Scientist: The surface this nanobody covers on the flagellar protein FliT is mostly helical, with a few loop residues, and mixes charged and hydrophobic side chains.

The target sequence is: MSRLSTLIAEARSGLSIQERIPDERWVAIASQCEAAEIAEIERRIMCLRAELEMVEEWDGDTIDDINIAISHFSQLLNIATRGP

The starting binder is: QVQLQESGGGLVQAGDSLRLSCAASGRTSSIYTMGWFRQAPGKEREFVAGIRRSSGKTHYADFVKGRFTISRDNVKNTVYLQMNSLKPEDTAVYYCAASSLGFVPRSPELIDYWGQGTQVTVSS

A model of the two together, with the target as the first chain:
Amino acid sequence: MSRLSTLIAEARSGLSIQERIPDERWVAIASQCEAAEIAEIERRIMCLRAELEMVEEWDGDTIDDINIAISHFSQLLNIATRGP
Amino acid sequence: QVQLQESGGGLVQAGDSLRLSCAASGRTSSIYTMGWFRQAPGKEREFVAGIRRSSGKTHYADFVKGRFTISRDNVKNTVYLQMNSLKPEDTAVYYCAASSLGFVPRSPELIDYWGQGTQVTVSS
């Protein structure tokens, strides 16, 4: 399990299976990302875009979930690469 | 942390059935989806089937063609893969996979937790 996966799992602490990670917790993850996590975020965004291209156009729920994930990882990347 | 433990692999003949199990333990509230990937010798790990834990919605790779069924037992934090009409080309190590994503990922790079794998061998 990667350090990024660990940070995301910790950010879900206290959440039910149906609950999404709040925006403020995504920002907290970004503050802890180093070069390895940044590279992993970049790979995940690429994989998510590839997944989106394969989803049937009628599966709006899956499309929405992928776009939310892309949005969160893109936000992580922006914050993590801006520097102090 | 999450640990995934597979069981149920073995040697069977073409046309046989086999049922794989995967039990999750630890911080299972961080798991949104569970599923199965497989890896044949000399090949990359490929998606087989996945299930969303909250809704029970399932997804299958095209090669499954209705032969495999994924199911869950949320009380036991366990998923099952019922494999019917097995073919020699189904021979692989089968890995349990878990993700914190809200959809079932087909890319191994999006998986957060992996099991150790269980061997399935289908002789002709």

Colleague: None of these binders has been made or assayed, and every structure and binding effect is computed. Numbering runs sequentially along each chain, without an antibody scheme. Each variant is compared with the working design, the best so far.

Scientist: Is R27K+G102S predicted to weaken or strengthen the binder's grip?

Colleague: Neither, so the working design stays. In CDR1, Arg27 grazes the target's Ser13, and lysine merely grazes Ala9 and Glu10 instead. In CDR3, Ser102 rests against the target's Asp65, which glycine hardly reaches, without evident benefit.

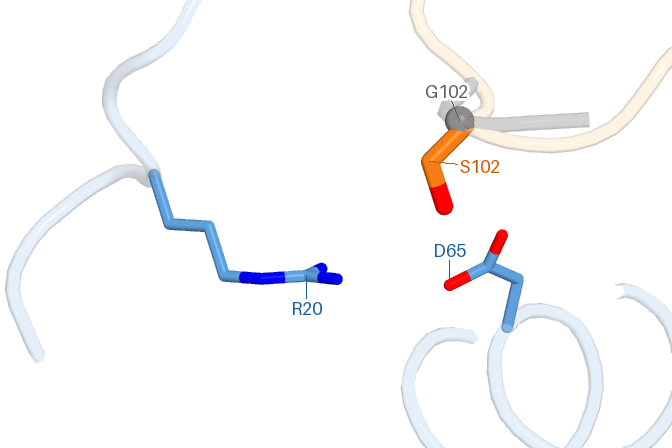
G102S beside the target's Arg20 and Asp65, with the old side chain gray, the new one orange and target residues blue. Dashes in these pictures mark polar contacts in a single prediction; the description keeps to bonds found in a majority of the models.

Scientist: Does R53W+G102S tend to improve or spoil binding?

Colleague: It seems to do neither in the predictions. Tryptophan at CDR2 position 53 lies against the target's Ile17, as arginine does. Ser102 now hydrogen-bonds to Asp65, but the pair brings no net advantage.

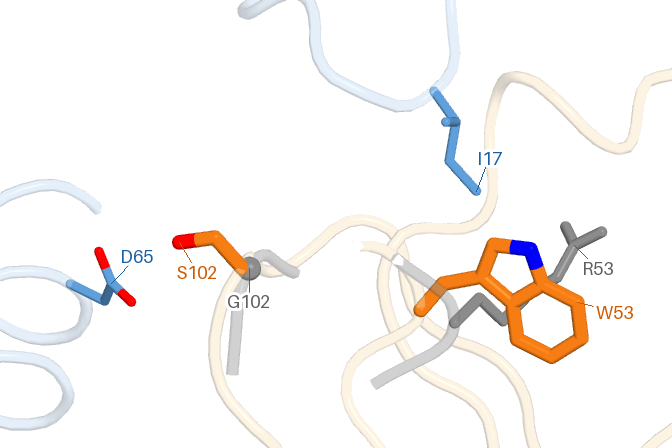
R53W+G102S with the target's Ile17 and Asp65.

Scientist: How does E109A affect the bound state?

Colleague: The modelled bound state is essentially unaltered. Glu109, in CDR3, forms a salt bridge with the target's Arg43 and touches Cys47, while alanine only brushes Arg44 and Cys47. That bridge appears dispensable.

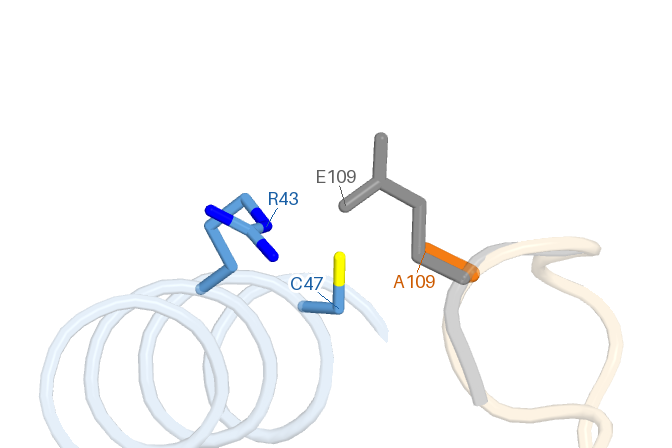
E109A with the target's Arg43 and Cys47.

Scientist: Would S30D+R53N lose grip?

Colleague: No, its predicted grip stays about the same. CDR1's Ser30 touches the target's Ala9 and Arg53 touches Ile17, whereas neither replacement holds a steady contact. New CDR3 contacts with the target's Thr62 and Glu51 may compensate.

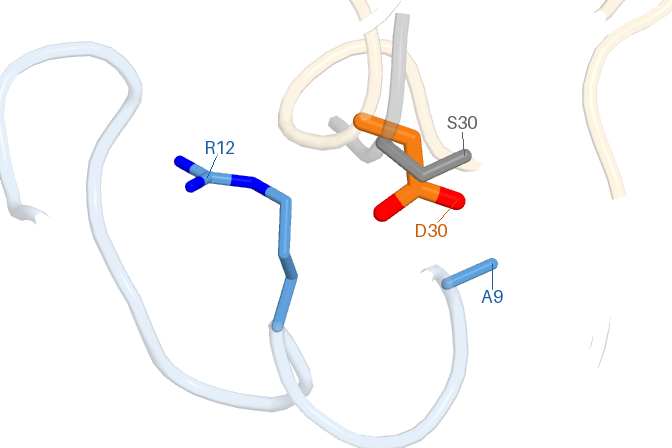
S30D with the target's Ala9 and Arg12.

Scientist: Say we introduce R53W+P105I. Gain, loss or no real change?

Colleague: A predicted loss. Arg53 starts against Ile17, and CDR3's Pro105 skims the target's Glu51, but the variant has no reliable bound arrangement. Since Trp53 is tolerated alongside Ser102, I suspect the loop misses proline's rigidity, though nothing isolates that.

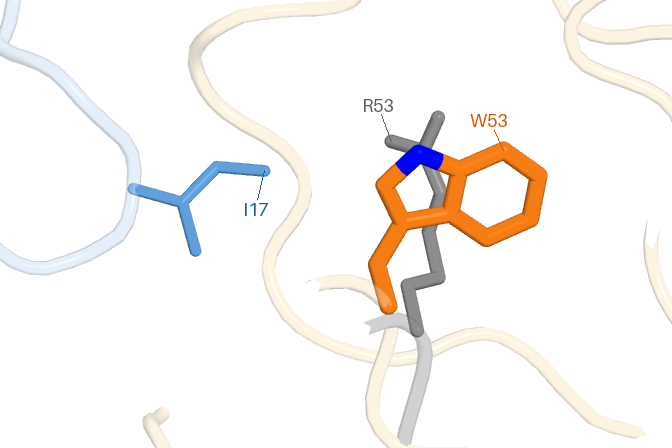
R53W with the target's Ile17.

Scientist: Does R106Y+S107P weaken or strengthen the grip?

Colleague: It is predicted to weaken it. Both original CDR3 residues hydrogen-bond through their backbones to the target's Glu51, and the variant cannot be placed with confidence. Proline lacks an amide hydrogen and restricts the backbone, which could disturb that bonding, but tyrosine may share the blame.

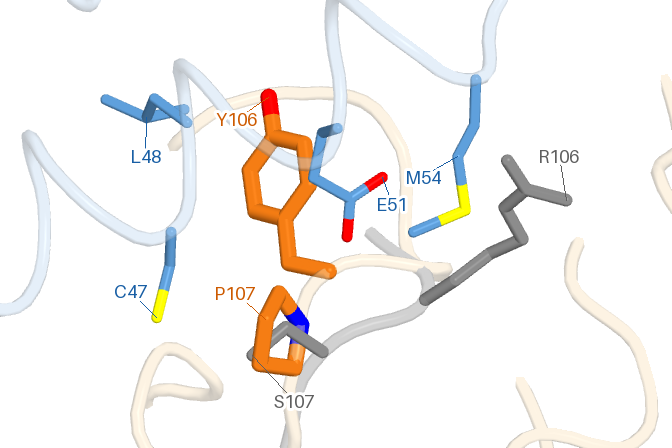
R106Y+S107P overlaid on the working design's pose, with the target's Cys47, Leu48, Glu51 and Met54.

Scientist: Does R52S+F103H improve or spoil binding?

Colleague: It improves predicted binding and becomes the working design. In CDR2, Ser52 gives up arginine's hydrogen bond to the target's Thr62 and salt bridge with Asp65. In CDR3, Phe103 lies against the target's Leu48, Glu51, Asp65 and Ile66; histidine keeps Ile66 and hydrogen-bonds to Glu51. A polar ring plausibly suits this partly acidic patch, but the credit belongs to the pair.

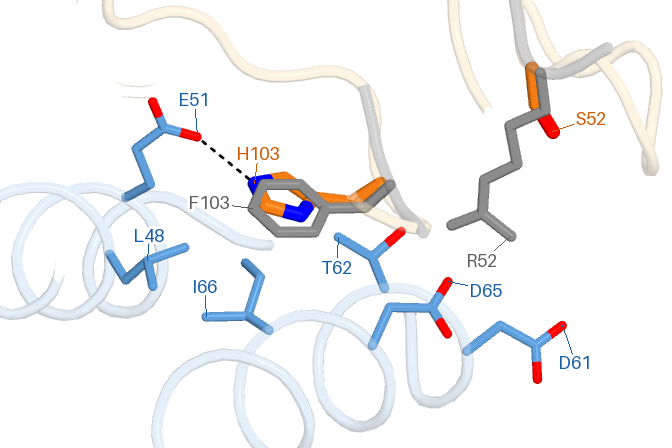
R52S+F103H with the target's Leu48, Glu51, Asp61, Thr62, Asp65 and Ile66.

Scientist: What does E109R do to the bound state?

Colleague: It destabilises the modelled complex, so we keep glutamate. Arginine retains the Cys47 contact but loses the bridge to Arg43. Because alanine loses that harmlessly, the likelier problem is positive charge near the target's Arg43 and Arg44.

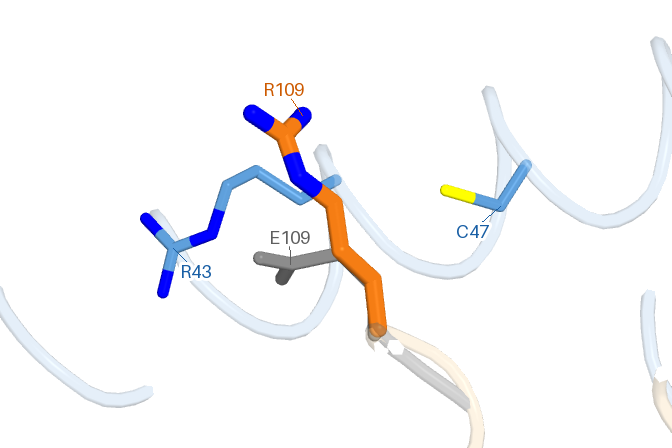
E109R with the target's Arg43 and Cys47.

Scientist: Would Y32L loosen the grip?

Colleague: No, the predicted grip tightens greatly, and we carry it forward. CDR1's Tyr32 lies against the target's Arg12 and Ile17, hydrogen-bonding to Arg12 and the Ile17 backbone. Leucine keeps only the packing, while the binder's Arg27 reaches Ala9, Ser54 reaches Ile17 and Lys57 hydrogen-bonds to Thr62. The smaller hydrophobic side chain may let both loops settle closer.

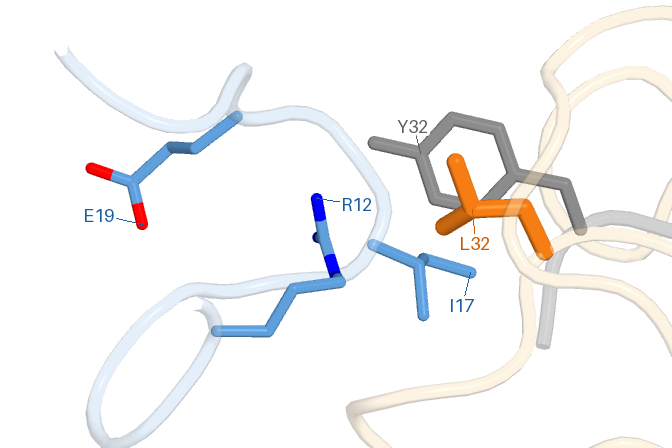
Y32L with the target's Arg12, Ile17 and Glu19.

Scientist: And S30L: gain, loss or no real change?

Colleague: A large predicted loss. Leucine keeps serine's contact with Ala9 and adds Arg12, but its CDR1 neighbours suffer. Arg27 leaves Ala9, Ser29 loses its backbone hydrogen bond to Arg12, and Leu32 loses Arg12 too. The bulk probably displaces the loop.

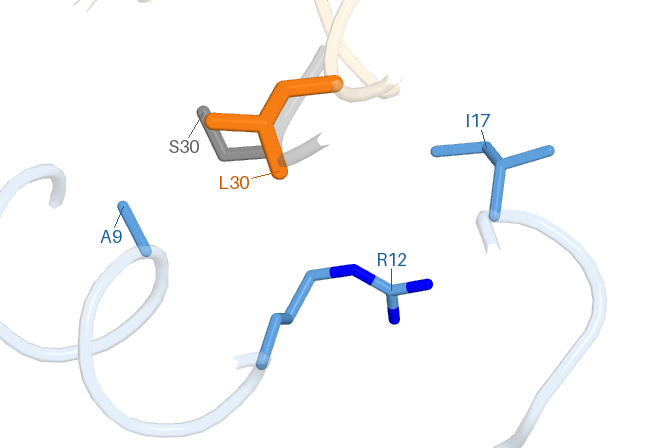
S30L with the target's Ala9, Arg12 and Ile17.

Scientist: Does R53W alone weaken or strengthen the grip?

Colleague: It weakens the predicted grip. Both side chains rest on Ile17, so the contacts don't explain it. Its earlier neutral showing comes with Ser102 and a different working design.

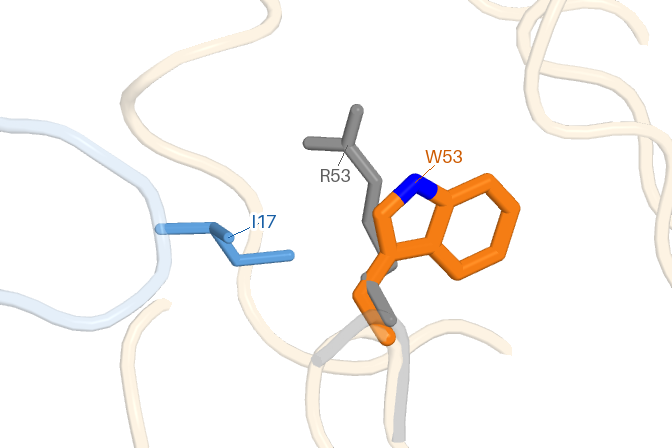
R53W with the target's Ile17.

Scientist: Does E109V tend to improve or spoil binding?

Colleague: Neither, by prediction. In the current model Glu109 touches only Cys47, and valine adds packing against Arg43 and Arg44. As with alanine, a small uncharged side chain seems acceptable without helping.

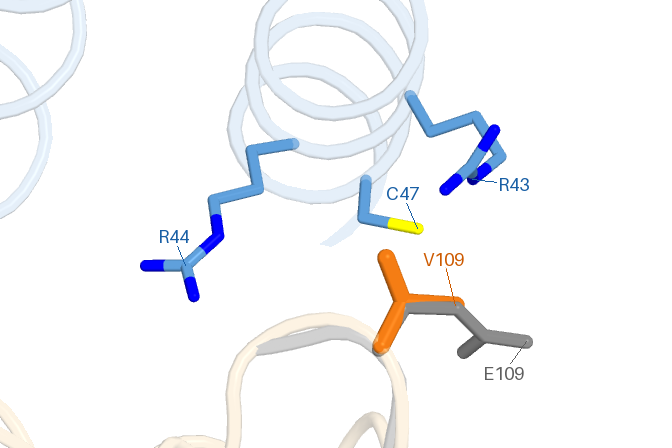
E109V with the target's Arg43, Arg44 and Cys47.

Scientist: How would you describe the effect of S107K on the bound state?

Colleague: The computed stability hardly changes. Lysine retains serine's Cys47 contact and backbone hydrogen bond to Glu51, and also lies along the target's Ala50 and Glu51. The backbone may matter more here than the side chain.

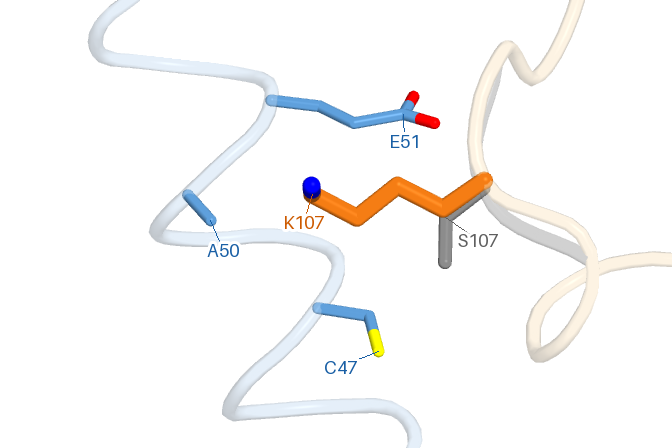
S107K with the target's Cys47, Ala50 and Glu51.

Scientist: Would L101R+L110Y lose grip?

Colleague: Yes, the predicted grip loosens sharply, with no dependable pose. In CDR3, Leu101 meets the target's Phe73, and Leu110 nestles among Arg44, Cys47, Leu48 and Glu51. Charge at the first site or bulk at the second could spoil the packing; this variant cannot separate them.

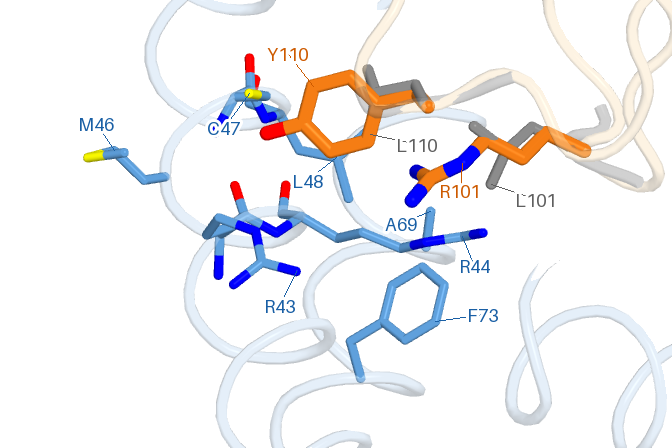
L101R+L110Y overlaid on the working design's pose, with target residues including Arg44, Cys47, Leu48 and Phe73.

Scientist: Suppose we make H103D. Gain, loss or no real change?

Colleague: A predicted loss. Aspartate surrenders histidine's Glu51 hydrogen bond and Ile66 contact, and sits against the target's Asp65, where like charges probably repel. New bonds elsewhere, including a salt bridge from the binder's Arg106 to Glu51, do not make up for it.

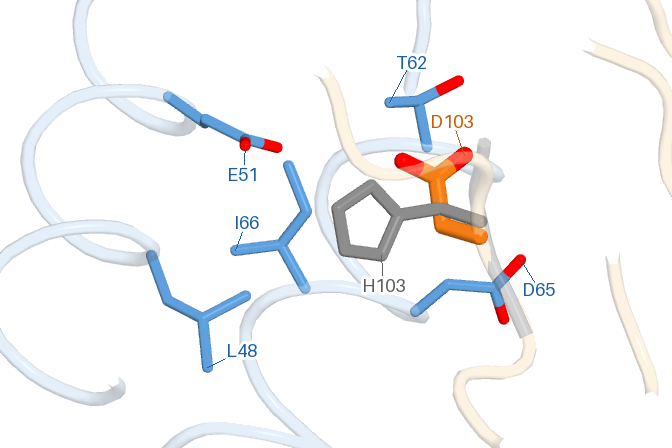
H103D with the target's Leu48, Glu51, Thr62, Asp65 and Ile66.

Scientist: Does P105R+Y113F weaken or strengthen the grip?

Colleague: It greatly weakens the predicted grip. At the end of CDR3, Phe113 touches the target's Met1 just as tyrosine does. Arg105 reaches Leu48, where proline only skims Glu51, and the binder's His103 loses both Glu51 and Ile66. Proline may hold the loop in shape, though neither of its replacements comes alone.

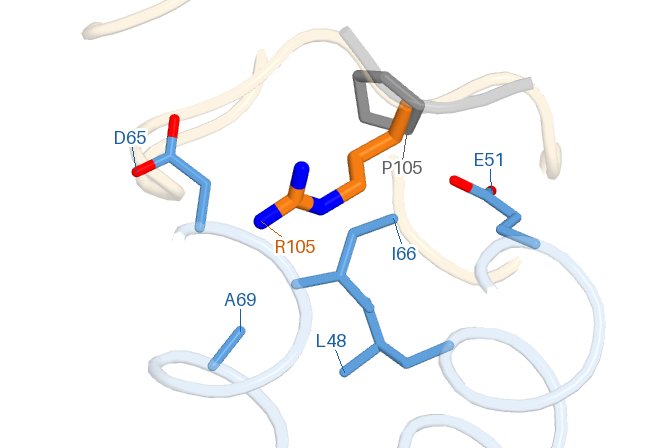
P105R with the target's Leu48, Glu51, Asp65, Ile66 and Ala69.

Scientist: Does R106N improve or spoil binding?

Colleague: It improves predicted binding and joins the working design. Asparagine keeps arginine's backbone hydrogen bond to Glu51 and also packs against that residue, while the binder's Ser107 gains another hydrogen bond to it. A compact polar side chain may let the loop fit more closely.

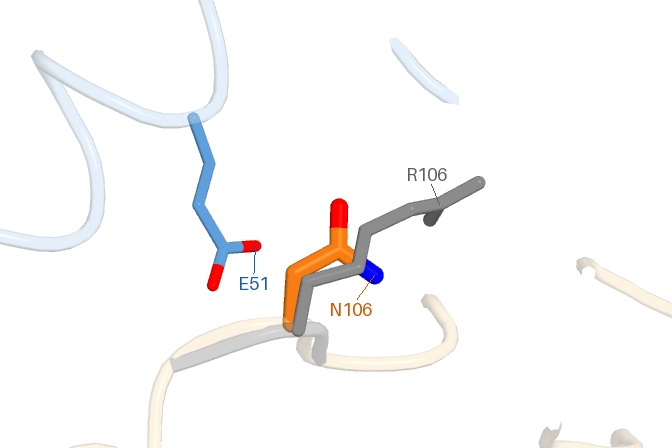
R106N with the target's Glu51.

Scientist: What impact does S54D have on the bound state?

Colleague: Little, in the model, so serine stays. CDR2's Ser54 rests on Ile17, whereas aspartate only grazes the target's Ile17 and Gln18. This contact seems to contribute little.

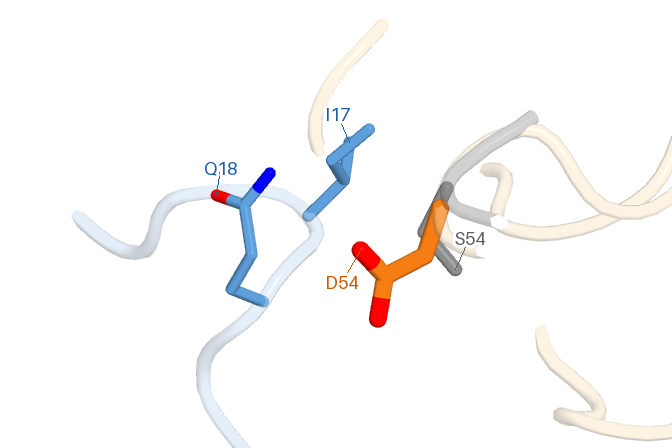
S54D with the target's Ile17 and Gln18.

Scientist: Which design comes out best overall?

Colleague: The one carrying Y32L+R52S+F103H+R106N. It is predicted to bind far better than the starting design, with a confidently modelled interface.

Its sequence is: QVQLQESGGGLVQAGDSLRLSCAASGRTSSILTMGWFRQAPGKEREFVAGISRSSGKTHYADFVKGRFTISRDNVKNTVYLQMNSLKPEDTAVYYCAASSLGHVPNSPELIDYWGQGTQVTVSS

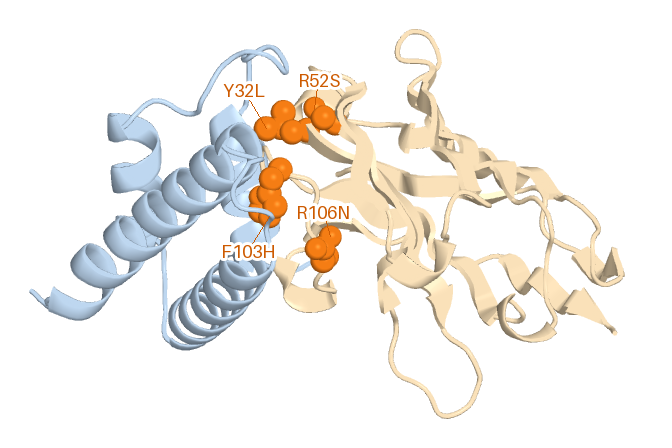
The whole final complex, with the target pale blue, the binder pale orange and side chains that differ from the start as orange spheres.

Scientist: So what does this target want from a binder?

Colleague: The predictions favor a CDR3 gathered around the target's Glu51. That means histidine at binder position 103, modelled together with Ser52, a compact asparagine at 106, and backbone hydrogen bonds from 106 and 107. They favor keeping Pro105 and the leucines at 101 and 110, although that evidence comes from paired substitutions. In CDR1 they prefer leucine at 32, against the target's Arg12 and Ile17, with a small residue at 30.

The binder's Lys57 and Asp112 form modelled salt bridges with the target's Asp59 and Arg44, but no variant probes them. The predictions argue against leucine at 30, tryptophan alone at 53, negative charge at 103 and positive charge at 109. They also favor judging each substitution by its effect on neighbouring residues, since an added contact often brings no gain.